# Swaps in an antibody Fv against ribosomal protein bS16

Target, small ribosomal subunit protein bS16 from Acidobacteriota: MLSIRLARNGAKKRPFYHIVVSENDRIPTGRAIEILGFVNPIATNGETVRIDGEKAKAWIAKGAQPSKTVLELFKKNAIL

Starting Fv, numbered sequentially along its heavy (H:) and light (L:) chains: VH: EVQLVESGGGLIQPGGSLRLSCVVSGFTISDYFMSWIRQAPGKGLEWVSVIEFSGSTQYADSVKGRFTISRDSSQNTLYLQMNSLRAEDTAVYYCAREGFMDWAWGQGTLVTVSS VL: DIQMTQSPSPLSASVGDRVTITCQASQDIDDYLNWYQQKPGKAPKLLIHDASSLQAGVPSRFSGSGSGTDFTFTISSLQPEDIATYYCQQGDDYPLTFGGGTKVEIK

Here is the predicted structure of the unmutated complex.
Amino acid sequence: MLSIRLARNGAKKRPFYHIVVSENDRIPTGRAIEILGFVNPIATNGETVRIDGEKAKAWIAKGAQPSKTVLELFKKNAIL
Amino acid sequence: EVQLVESGGGLIQPGGSLRLSCVVSGFTISDYFMSWIRQAPGKGLEWVSVIEFSGSTQYADSVKGRFTISRDSSQNTLYLQMNSLRAEDTAVYYCAREGFMDWAWGQGTLVTVSS
Amino acid sequence: DIQMTQSPSPLSASVGDRVTITCQASQDIDDYLNWYQQKPGKAPKLLIHDASSLQAGVPSRFSGSGSGTDFTFTISSLQPEDIATYYCQQGDDYPLTFGGGTKVEIK
Repeated sequence: MLSIRLARNGAKKRPFYHIVVSENDRIPTGRAIEILGFVNPIATNGETVRIDGEKAKAWIAKGAQPSKTVLELFKKNAIL
Repeated sequence: EVQLVESGGGLIQPGGSLRLSCVVSGFTISDYFMSWIRQAPGKGLEWVSVIEFSGSTQYADSVKGRFTISRDSSQNTLYLQMNSLRAEDTAVYYCAREGFMDWAWGQGTLVTVSS
Repeated sequence: DIQMTQSPSPLSASVGDRVTITCQASQDIDDYLNWYQQKPGKAPKLLIHDASSLQAGVPSRFSGSGSGTDFTFTISSLQPEDIATYYCQQGDDYPLTFGGGTKVEIK
């Protein structure tokens, strides 16, 4: 099952997220199929979000299922 | 393919300075948290410094005020400027890209601080 | 700073033995705990992230468990190629810190 989800990077107290396509959303294999962008919730003077909208739409068309959080993120950023 | 290649290590006297470089390929350096981690001969791993996605920096207490982490996005290169070197700074220094599922490490470069 | 206490060090075991390494954090780190394998002259290799999630390509004989402050790394059946030093590392807060390492040897 293909999914699109946030993968946390950085430390818990210094969060940074990649938006990833992965094959198994319940038991991660430790490898993303593709990175679609990022979310930086602690950004002060830069991009808080970057999304490759064309790749995101292509993966959704192939059946990738965005998590609830990613779906809302995509709607907010005019991807869906 | 993700690669990280460190260079700039060598033999230096106490009080001296060295600048380490880490050239990366397969990703854009400024999109990630980048770290230096060191390992003294026969000893364990010690985190040294990070430059965060935003450009903010943090340092281990043992190196604060002496070491400076920086990056050059146009050359896709991470740096560690090491000043006022001490014998206890002798170690293999690793460049690392921090990541939840895909921490990537370089091969390391040896810094020896000795009289 | 978060102190990571790792035991045992060193450890000798026979091929086929179950090997258990523990790591204790000085404060609650949820599951933000990585396990690395390091062979002599090589960079550390990430085996397990977030306490229990196995990296792709890592043999299933390796596993991790725990949360909070107490974590366990297990090799279910030790193989000769598993001779290495193993490190835990917390990812909760900076400075990131490592356990002291466990050198695993075949007796």

All structures and outcomes here are computed, and none has been confirmed by experiment.

## H:F100Y/L:A56P

Applied to the starting design, H:F100Y/L:A56P is predicted to be binding-neutral, and it is not kept. H:F100, in CDR-H3, rests against target R8 and hydrogen-bonds to N9 through a backbone atom, while L:A56 in CDR-L2 only grazes target T29. Tyrosine adds a hydroxyl and proline stiffens the backbone, but the modelled complex is too uncertain to show what either does.

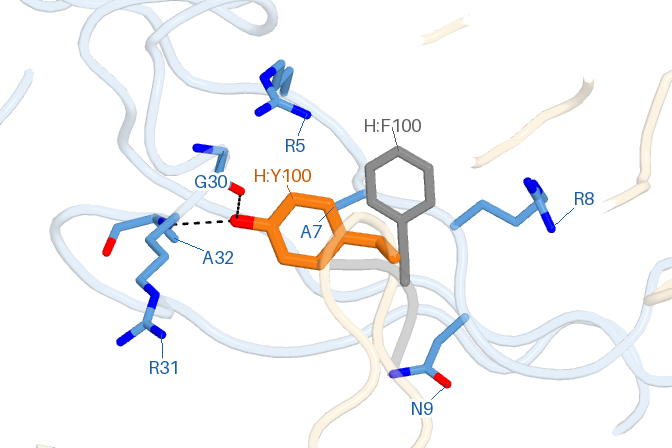
H:F100Y near target R8 and N9, with the old side chain gray, the new one orange and target residues blue. In every panel, a dashed line is a polar contact in that particular model; some don't hold up in repeat predictions, and the text doesn't count them.

## L:A56N/L:D92A

In the prediction, L:A56N/L:D92A seems to hurt binding and is dropped. L:D92, in CDR-L3, makes backbone hydrogen bonds with target K12 and K13 and a salt bridge with K13. The variant has no reliable placement, but alanine cannot form that bridge. Lost charge is a plausible cause, though the asparagine at L:56 may contribute.

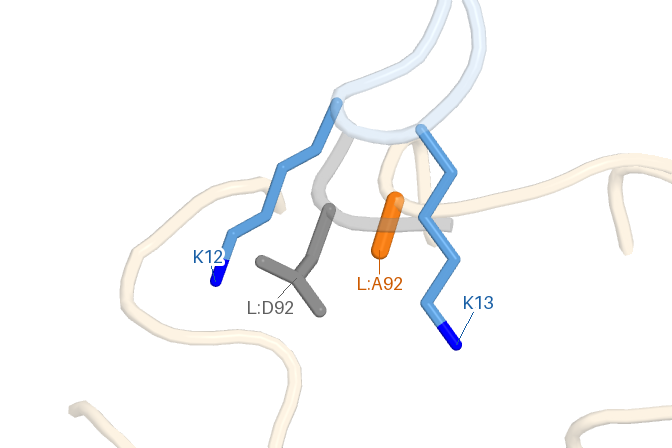
L:D92A beside target K12 and K13.

## H:G99P/H:D102V

The H:G99P/H:D102V variant is a weaker predicted binder than the best design so far. In CDR-H3, H:G99 just brushes target N9 and H:D102 has no consistent partner. These sparse contacts do not explain the loss, and the new ones are uncertain. Proline and valine both restrict the backbone, so they may distort the loop.

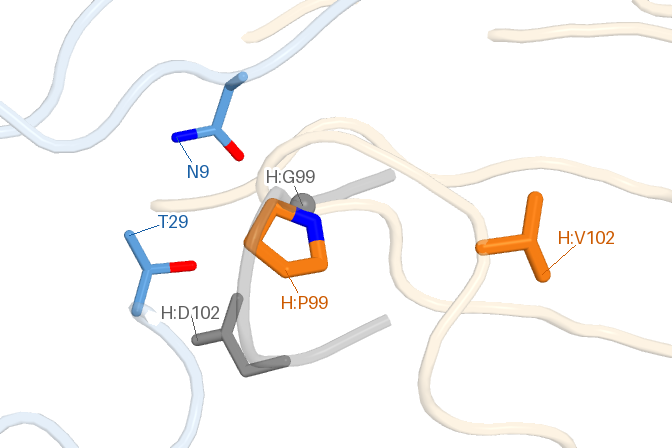
H:G99P/H:D102V with target N9 and T29.

## H:F33T/L:S53V

Applied to the best design so far, still the starting one, H:F33T/L:S53V is computed to be binding-neutral and is not kept. The ring of H:F33 in CDR-H1 lies against target G10 and F16, and L:S53 in CDR-L2 skims target P28. Neither replacement keeps a regular contact, while H:E52 settles against target R14. This suggests that the ring at H:33 is dispensable, or that its loss is offset.

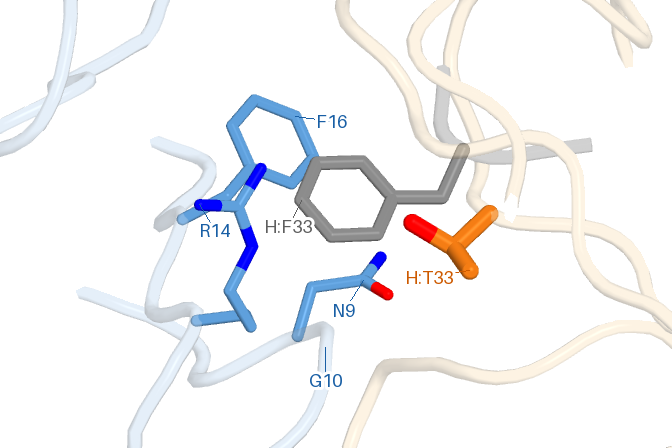
H:F33T with target G10, R14 and F16.

## H:E52L/H:S54T

H:E52L/H:S54T appears to hurt predicted binding and is set aside. Both positions are in CDR-H2, where H:E52 forms a salt bridge with target R14 and H:S54 lightly touches N40. The variant cannot be placed with confidence. Leucine offers arginine no countercharge, which is the likelier cause, although the threonine is not tested alone.

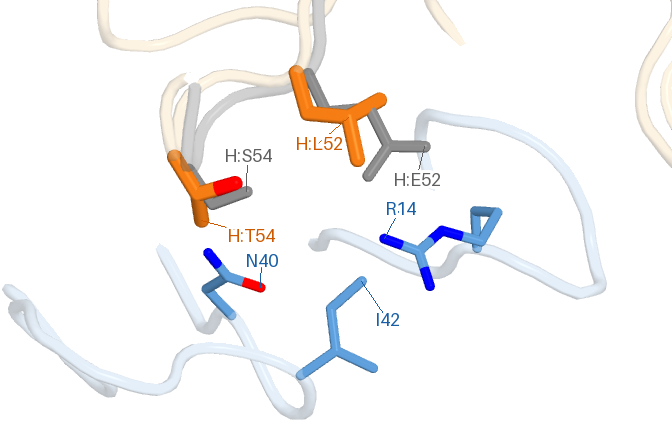
H:E52L/H:S54T laid onto the earlier design's pose, with target R14, N40 and I42.

## H:F53V

The H:F53V variant is predicted to be a far stronger binder and becomes the best design so far. In CDR-H2, H:F53 leans on target F16 and F38, whereas valine keeps only the F16 contact. The contacts alone do not explain so large a gain from this single swap. Perhaps the ring crowds the two target phenylalanines, and a compact hydrophobic side chain lets the loop seat better.

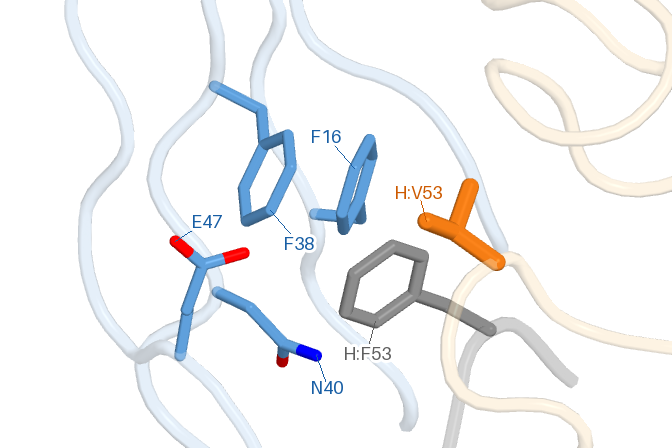
H:F53V with target F16, F38, N40 and E47.

## L:D30Y/L:D92E

Applied to the best design so far, now carrying H:V53, L:D30Y/L:D92E strongly disfavors binding in the model and is dropped. L:D30 in CDR-L1 pairs with target K12, and L:D92 with K13. Tyrosine removes one charge, and glutamate holds the other farther from the backbone. Either could upset the grip on the lysines, but the new arrangement is unresolved.

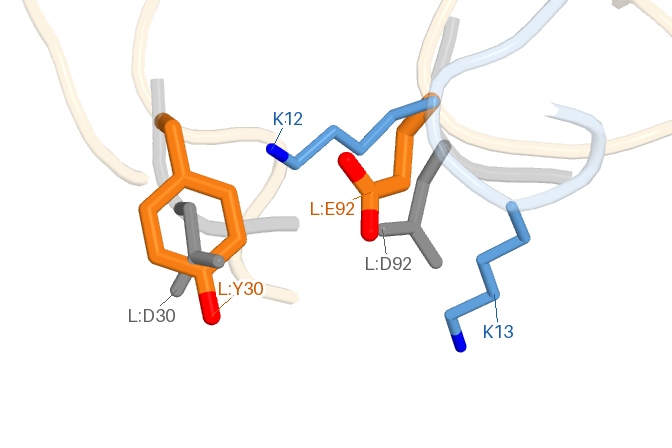
L:D30Y/L:D92E beside target K12 and K13.

## H:Y32N

H:Y32N seems, by prediction, to hurt binding and is not kept. H:Y32 in CDR-H1 covers target H18 and I35, while the smaller, polar asparagine hardly reaches H18 and loses I35. A new salt bridge from H:D31 to target R50 does not make up the difference. These strand residues appear to need a broad side chain against them.

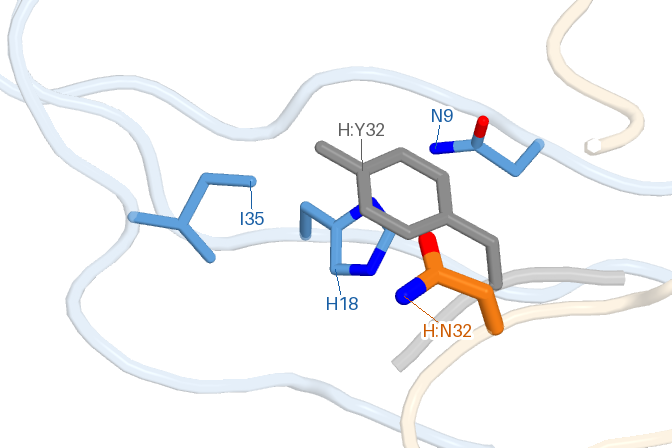
H:Y32N with target N9, H18 and I35.

## L:Y94E

The L:Y94E variant is expected to bind far more weakly than the best design so far. L:Y94 in CDR-L3 lies against target A11 and R14, and glutamate only skims them. An acid near arginine might look attractive, yet no salt bridge appears. The ring's flat surface probably matters more here than an opposite charge.

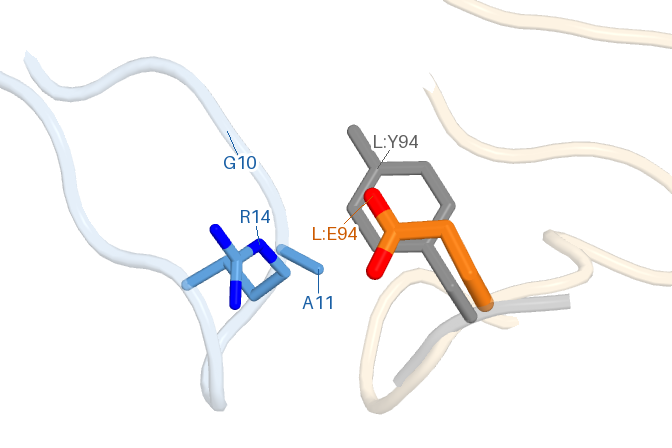
L:Y94E with target G10, A11 and R14.

## H:E52D/L:Q27Y

Applied to the best design so far, H:E52D/L:Q27Y is predicted to disfavor binding sharply and is discarded. Aspartate keeps the charge of H:E52 but is one carbon shorter, so it may fall short of target R14. L:Q27 in CDR-L1 has only a glancing contact with target K13, though tyrosine adds bulk there. With no dependable model of the complex, the cause stays open.

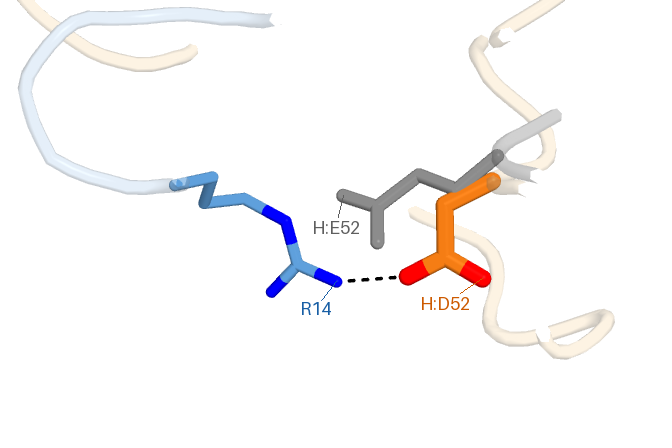
H:E52D beside target R14.

## L:G91S/L:D92H/L:D93E

L:G91S/L:D92H/L:D93E seems to hurt predicted binding badly and is dropped. The CDR-L3 backbone keeps its hydrogen bonds to target K12 and K13. Histidine at L:92 touches both lysines but loses the K13 salt bridge, which L:E93 takes over. Moving the charge along the loop may be a poor substitute, or serine may strain the position that glycine held.

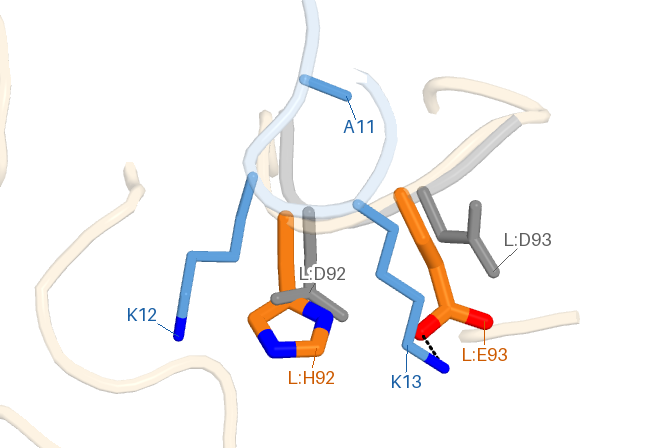
L:D92H/L:D93E with target A11, K12 and K13.

## H:S54K/L:D92H

The H:S54K/L:D92H variant is a far weaker predicted binder than the best design so far. L:92 again gives up the acid facing target K13, and lysine at H:54, near target N40, brings positive charge toward an already basic target. Both could be unfavorable, but the placement is too doubtful to tell them apart.

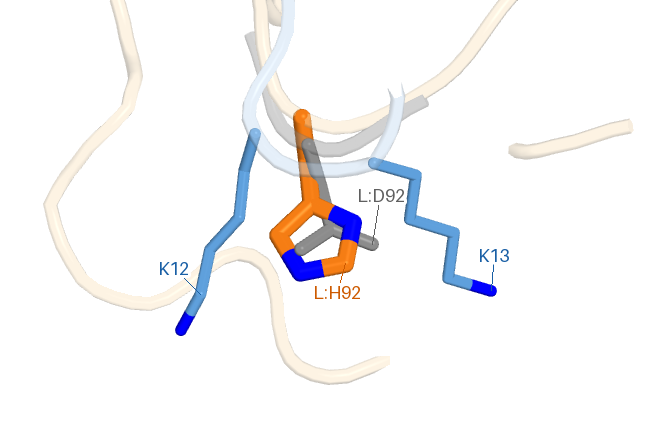
L:D92H beside target K12 and K13.

## H:F33W/H:E52Y/H:S54A

Applied to the best design so far, H:F33W/H:E52Y/H:S54A heavily disfavors computed binding and is not kept. Tryptophan enlarges the ring next to target G10 and F16, tyrosine removes the charge paired with R14, and alanine removes a hydroxyl near N40. No trustworthy arrangement emerges. Crowding is possible, and the result also fits a need for glutamate at H:52.

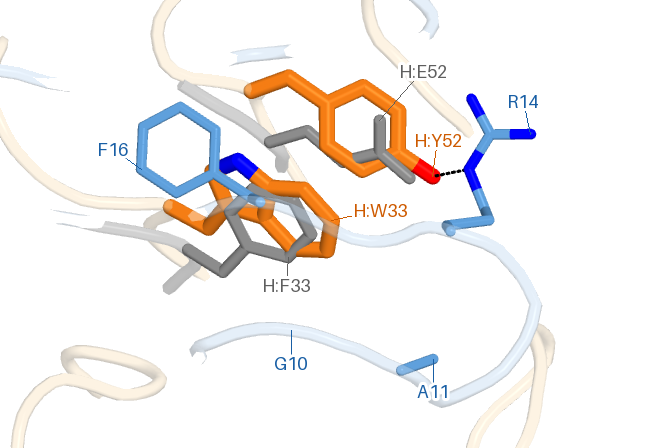
H:F33W/H:E52Y with target G10, A11, R14 and F16.

## H:D31S/H:F100W/L:Y94Q

In the model, H:D31S/H:F100W/L:Y94Q seems to hurt binding greatly and is dropped. Serine at H:31 in CDR-H1 preserves the backbone hydrogen bond to target H18. H:W100 still meets target R8 but loses the backbone hydrogen bond that H:F100 makes with it in the best design so far. L:Q94 keeps R14 and loses A11, while H:V53 picks up F38. Given the L:Y94E result, removing that ring is a likely contributor.

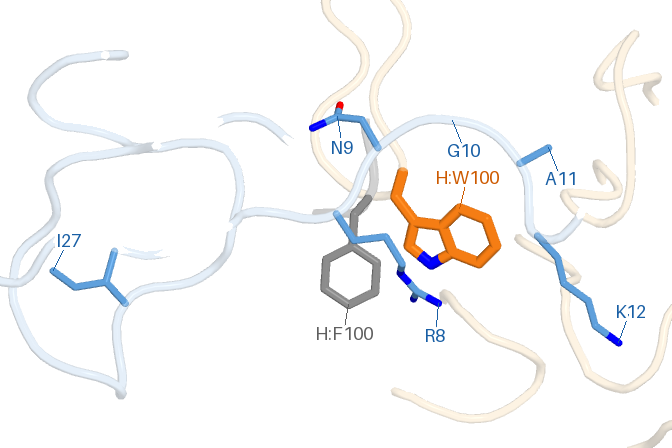
H:F100W with target R8, N9, G10, A11, K12 and I27.

## H:F33I/L:G91Y/L:D92F

The H:F33I/L:G91Y/L:D92F variant is predicted to be much weaker than the best design so far. Isoleucine holds target F16 but not G10. The new CDR-L3 rings leave the backbone bonds to K12 and K13 intact, yet L:F92 cannot form the K13 salt bridge. Added contacts from H:D31 to R50 and H:V53 to F38 do not compensate. Once more, a loss accompanies the removal of L:D92, though the bulk at L:91 could also matter.

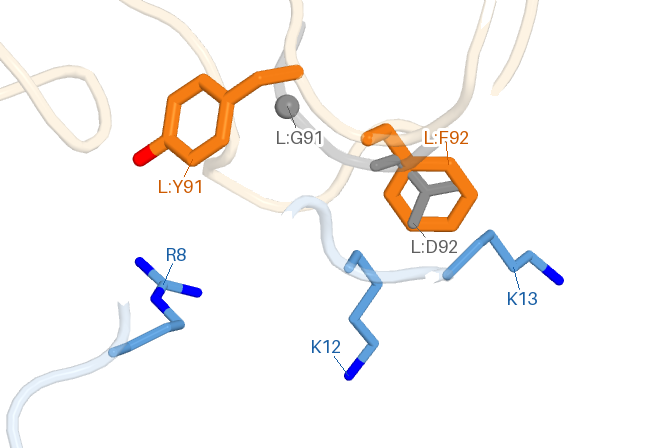
L:G91Y/L:D92F with target R8, K12 and K13.

## H:F33H/H:Q58Y

Applied to the best design so far, H:F33H/H:Q58Y is predicted to favor binding and is carried forward alongside H:V53. Histidine keeps target F16 and releases G10. In CDR-H2, H:Q58 scarcely reaches target R14, whereas tyrosine both lies against it and hydrogen-bonds to it. A ring with a hydroxyl suits arginine's flat, charged end and may explain the gain, although neither swap is isolated.

Elsewhere, L:D30 moves against target K12 and L:Y94 loses A11. The H:D31 bridge to R50 and the H:V53 contact with F38 also appear, but both occur in weaker designs too.

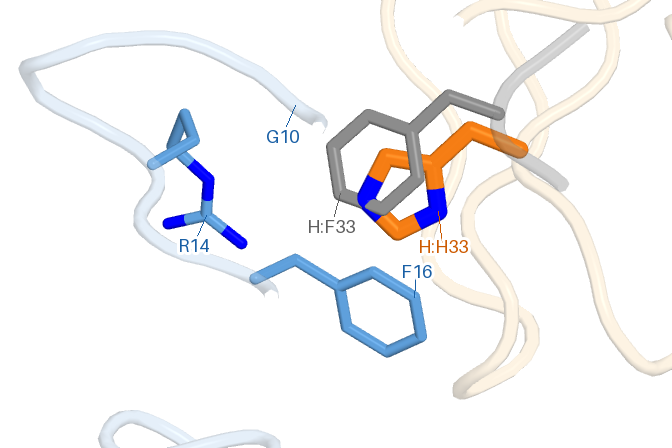
H:F33H with target G10, R14 and F16.

## H:S54D/H:F100V/H:M101S

H:S54D/H:F100V/H:M101S seems to help predicted binding and is kept. Where H:S54 only grazes target N40, aspartate nestles against A43 and N45 and hydrogen-bonds to the backbone of T44 and N45. A short carboxylate is well suited to accepting such bonds from a loop.

In CDR-H3, H:F100 has only a faint contact with target R8 by this stage, while valine fits against R8 and N9. Serine gives up the slight contacts of H:M101 with P28 and G30, and H:D102 gains a hydrogen bond to N9. Target R8 loses its salt bridge with L:D31 and its close packing with L:D50, though the latter pairs with it by charge. The gain may come from either heavy-chain loop, or both.

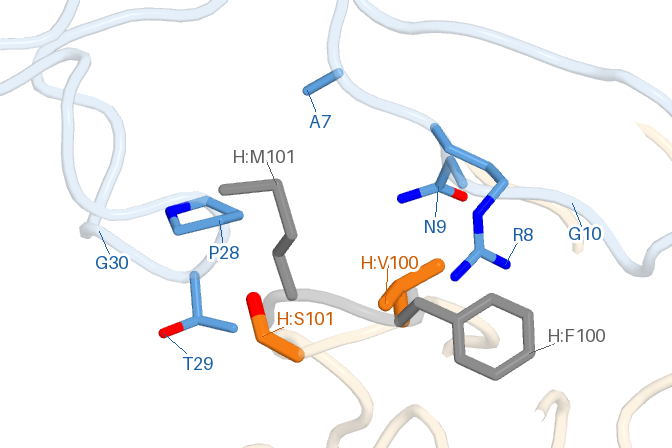
H:F100V/H:M101S with target R8, N9, P28, T29 and G30.

## The resulting design

The best design overall carries H:F33H/H:F53V/H:S54D/H:Q58Y/H:F100V/H:M101S with an unchanged light chain. It has a confidently modelled interface and is predicted to bind far better than the starting design.

Final sequence: VH: EVQLVESGGGLIQPGGSLRLSCVVSGFTISDYHMSWIRQAPGKGLEWVSVIEVDGSTYYADSVKGRFTISRDSSQNTLYLQMNSLRAEDTAVYYCAREGVSDWAWGQGTLVTVSS VL: DIQMTQSPSPLSASVGDRVTITCQASQDIDDYLNWYQQKPGKAPKLLIHDASSLQAGVPSRFSGSGSGTDFTFTISSLQPEDIATYYCQQGDDYPLTFGGGTKVEIK

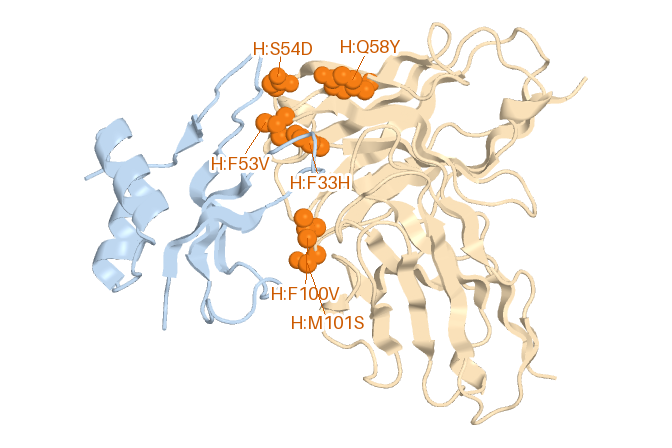
The whole final complex, with the target pale blue, the binder pale orange and side chains that differ from the start as orange spheres.

## What this target wants from a binder

The predictions favor acids placed precisely against the target's basic residues: L:D30 and L:D92 at K12 and K13, and H:E52 at R14. Every design that replaces L:D92 or H:E52 fares worse, even when the charge is retained, although each carries other swaps too. The CDR-L3 backbone also bonds to the lysines, but those bonds alone do not appear sufficient.

They favor aromatic side chains at H:32, over target H18 and I35, and at L:94, beside R14, both supported by single swaps. Tyrosine at H:58 adds a further partner for R14. At H:53, facing F16 and F38, compact valine is clearly preferred to phenylalanine. With less certainty about individual credit, they also favor histidine at H:33 against F16, aspartate at H:54 for the backbone of T44 and N45, and valine at H:100 against R8 and N9.

The predictions argue against trading the rings at H:32 and L:94 for smaller polar residues, and against removing or resizing the acids at H:52 and L:92. More tentatively, they discourage bulky side chains at L:91, lysine at H:54 and stiffening CDR-H3 with proline.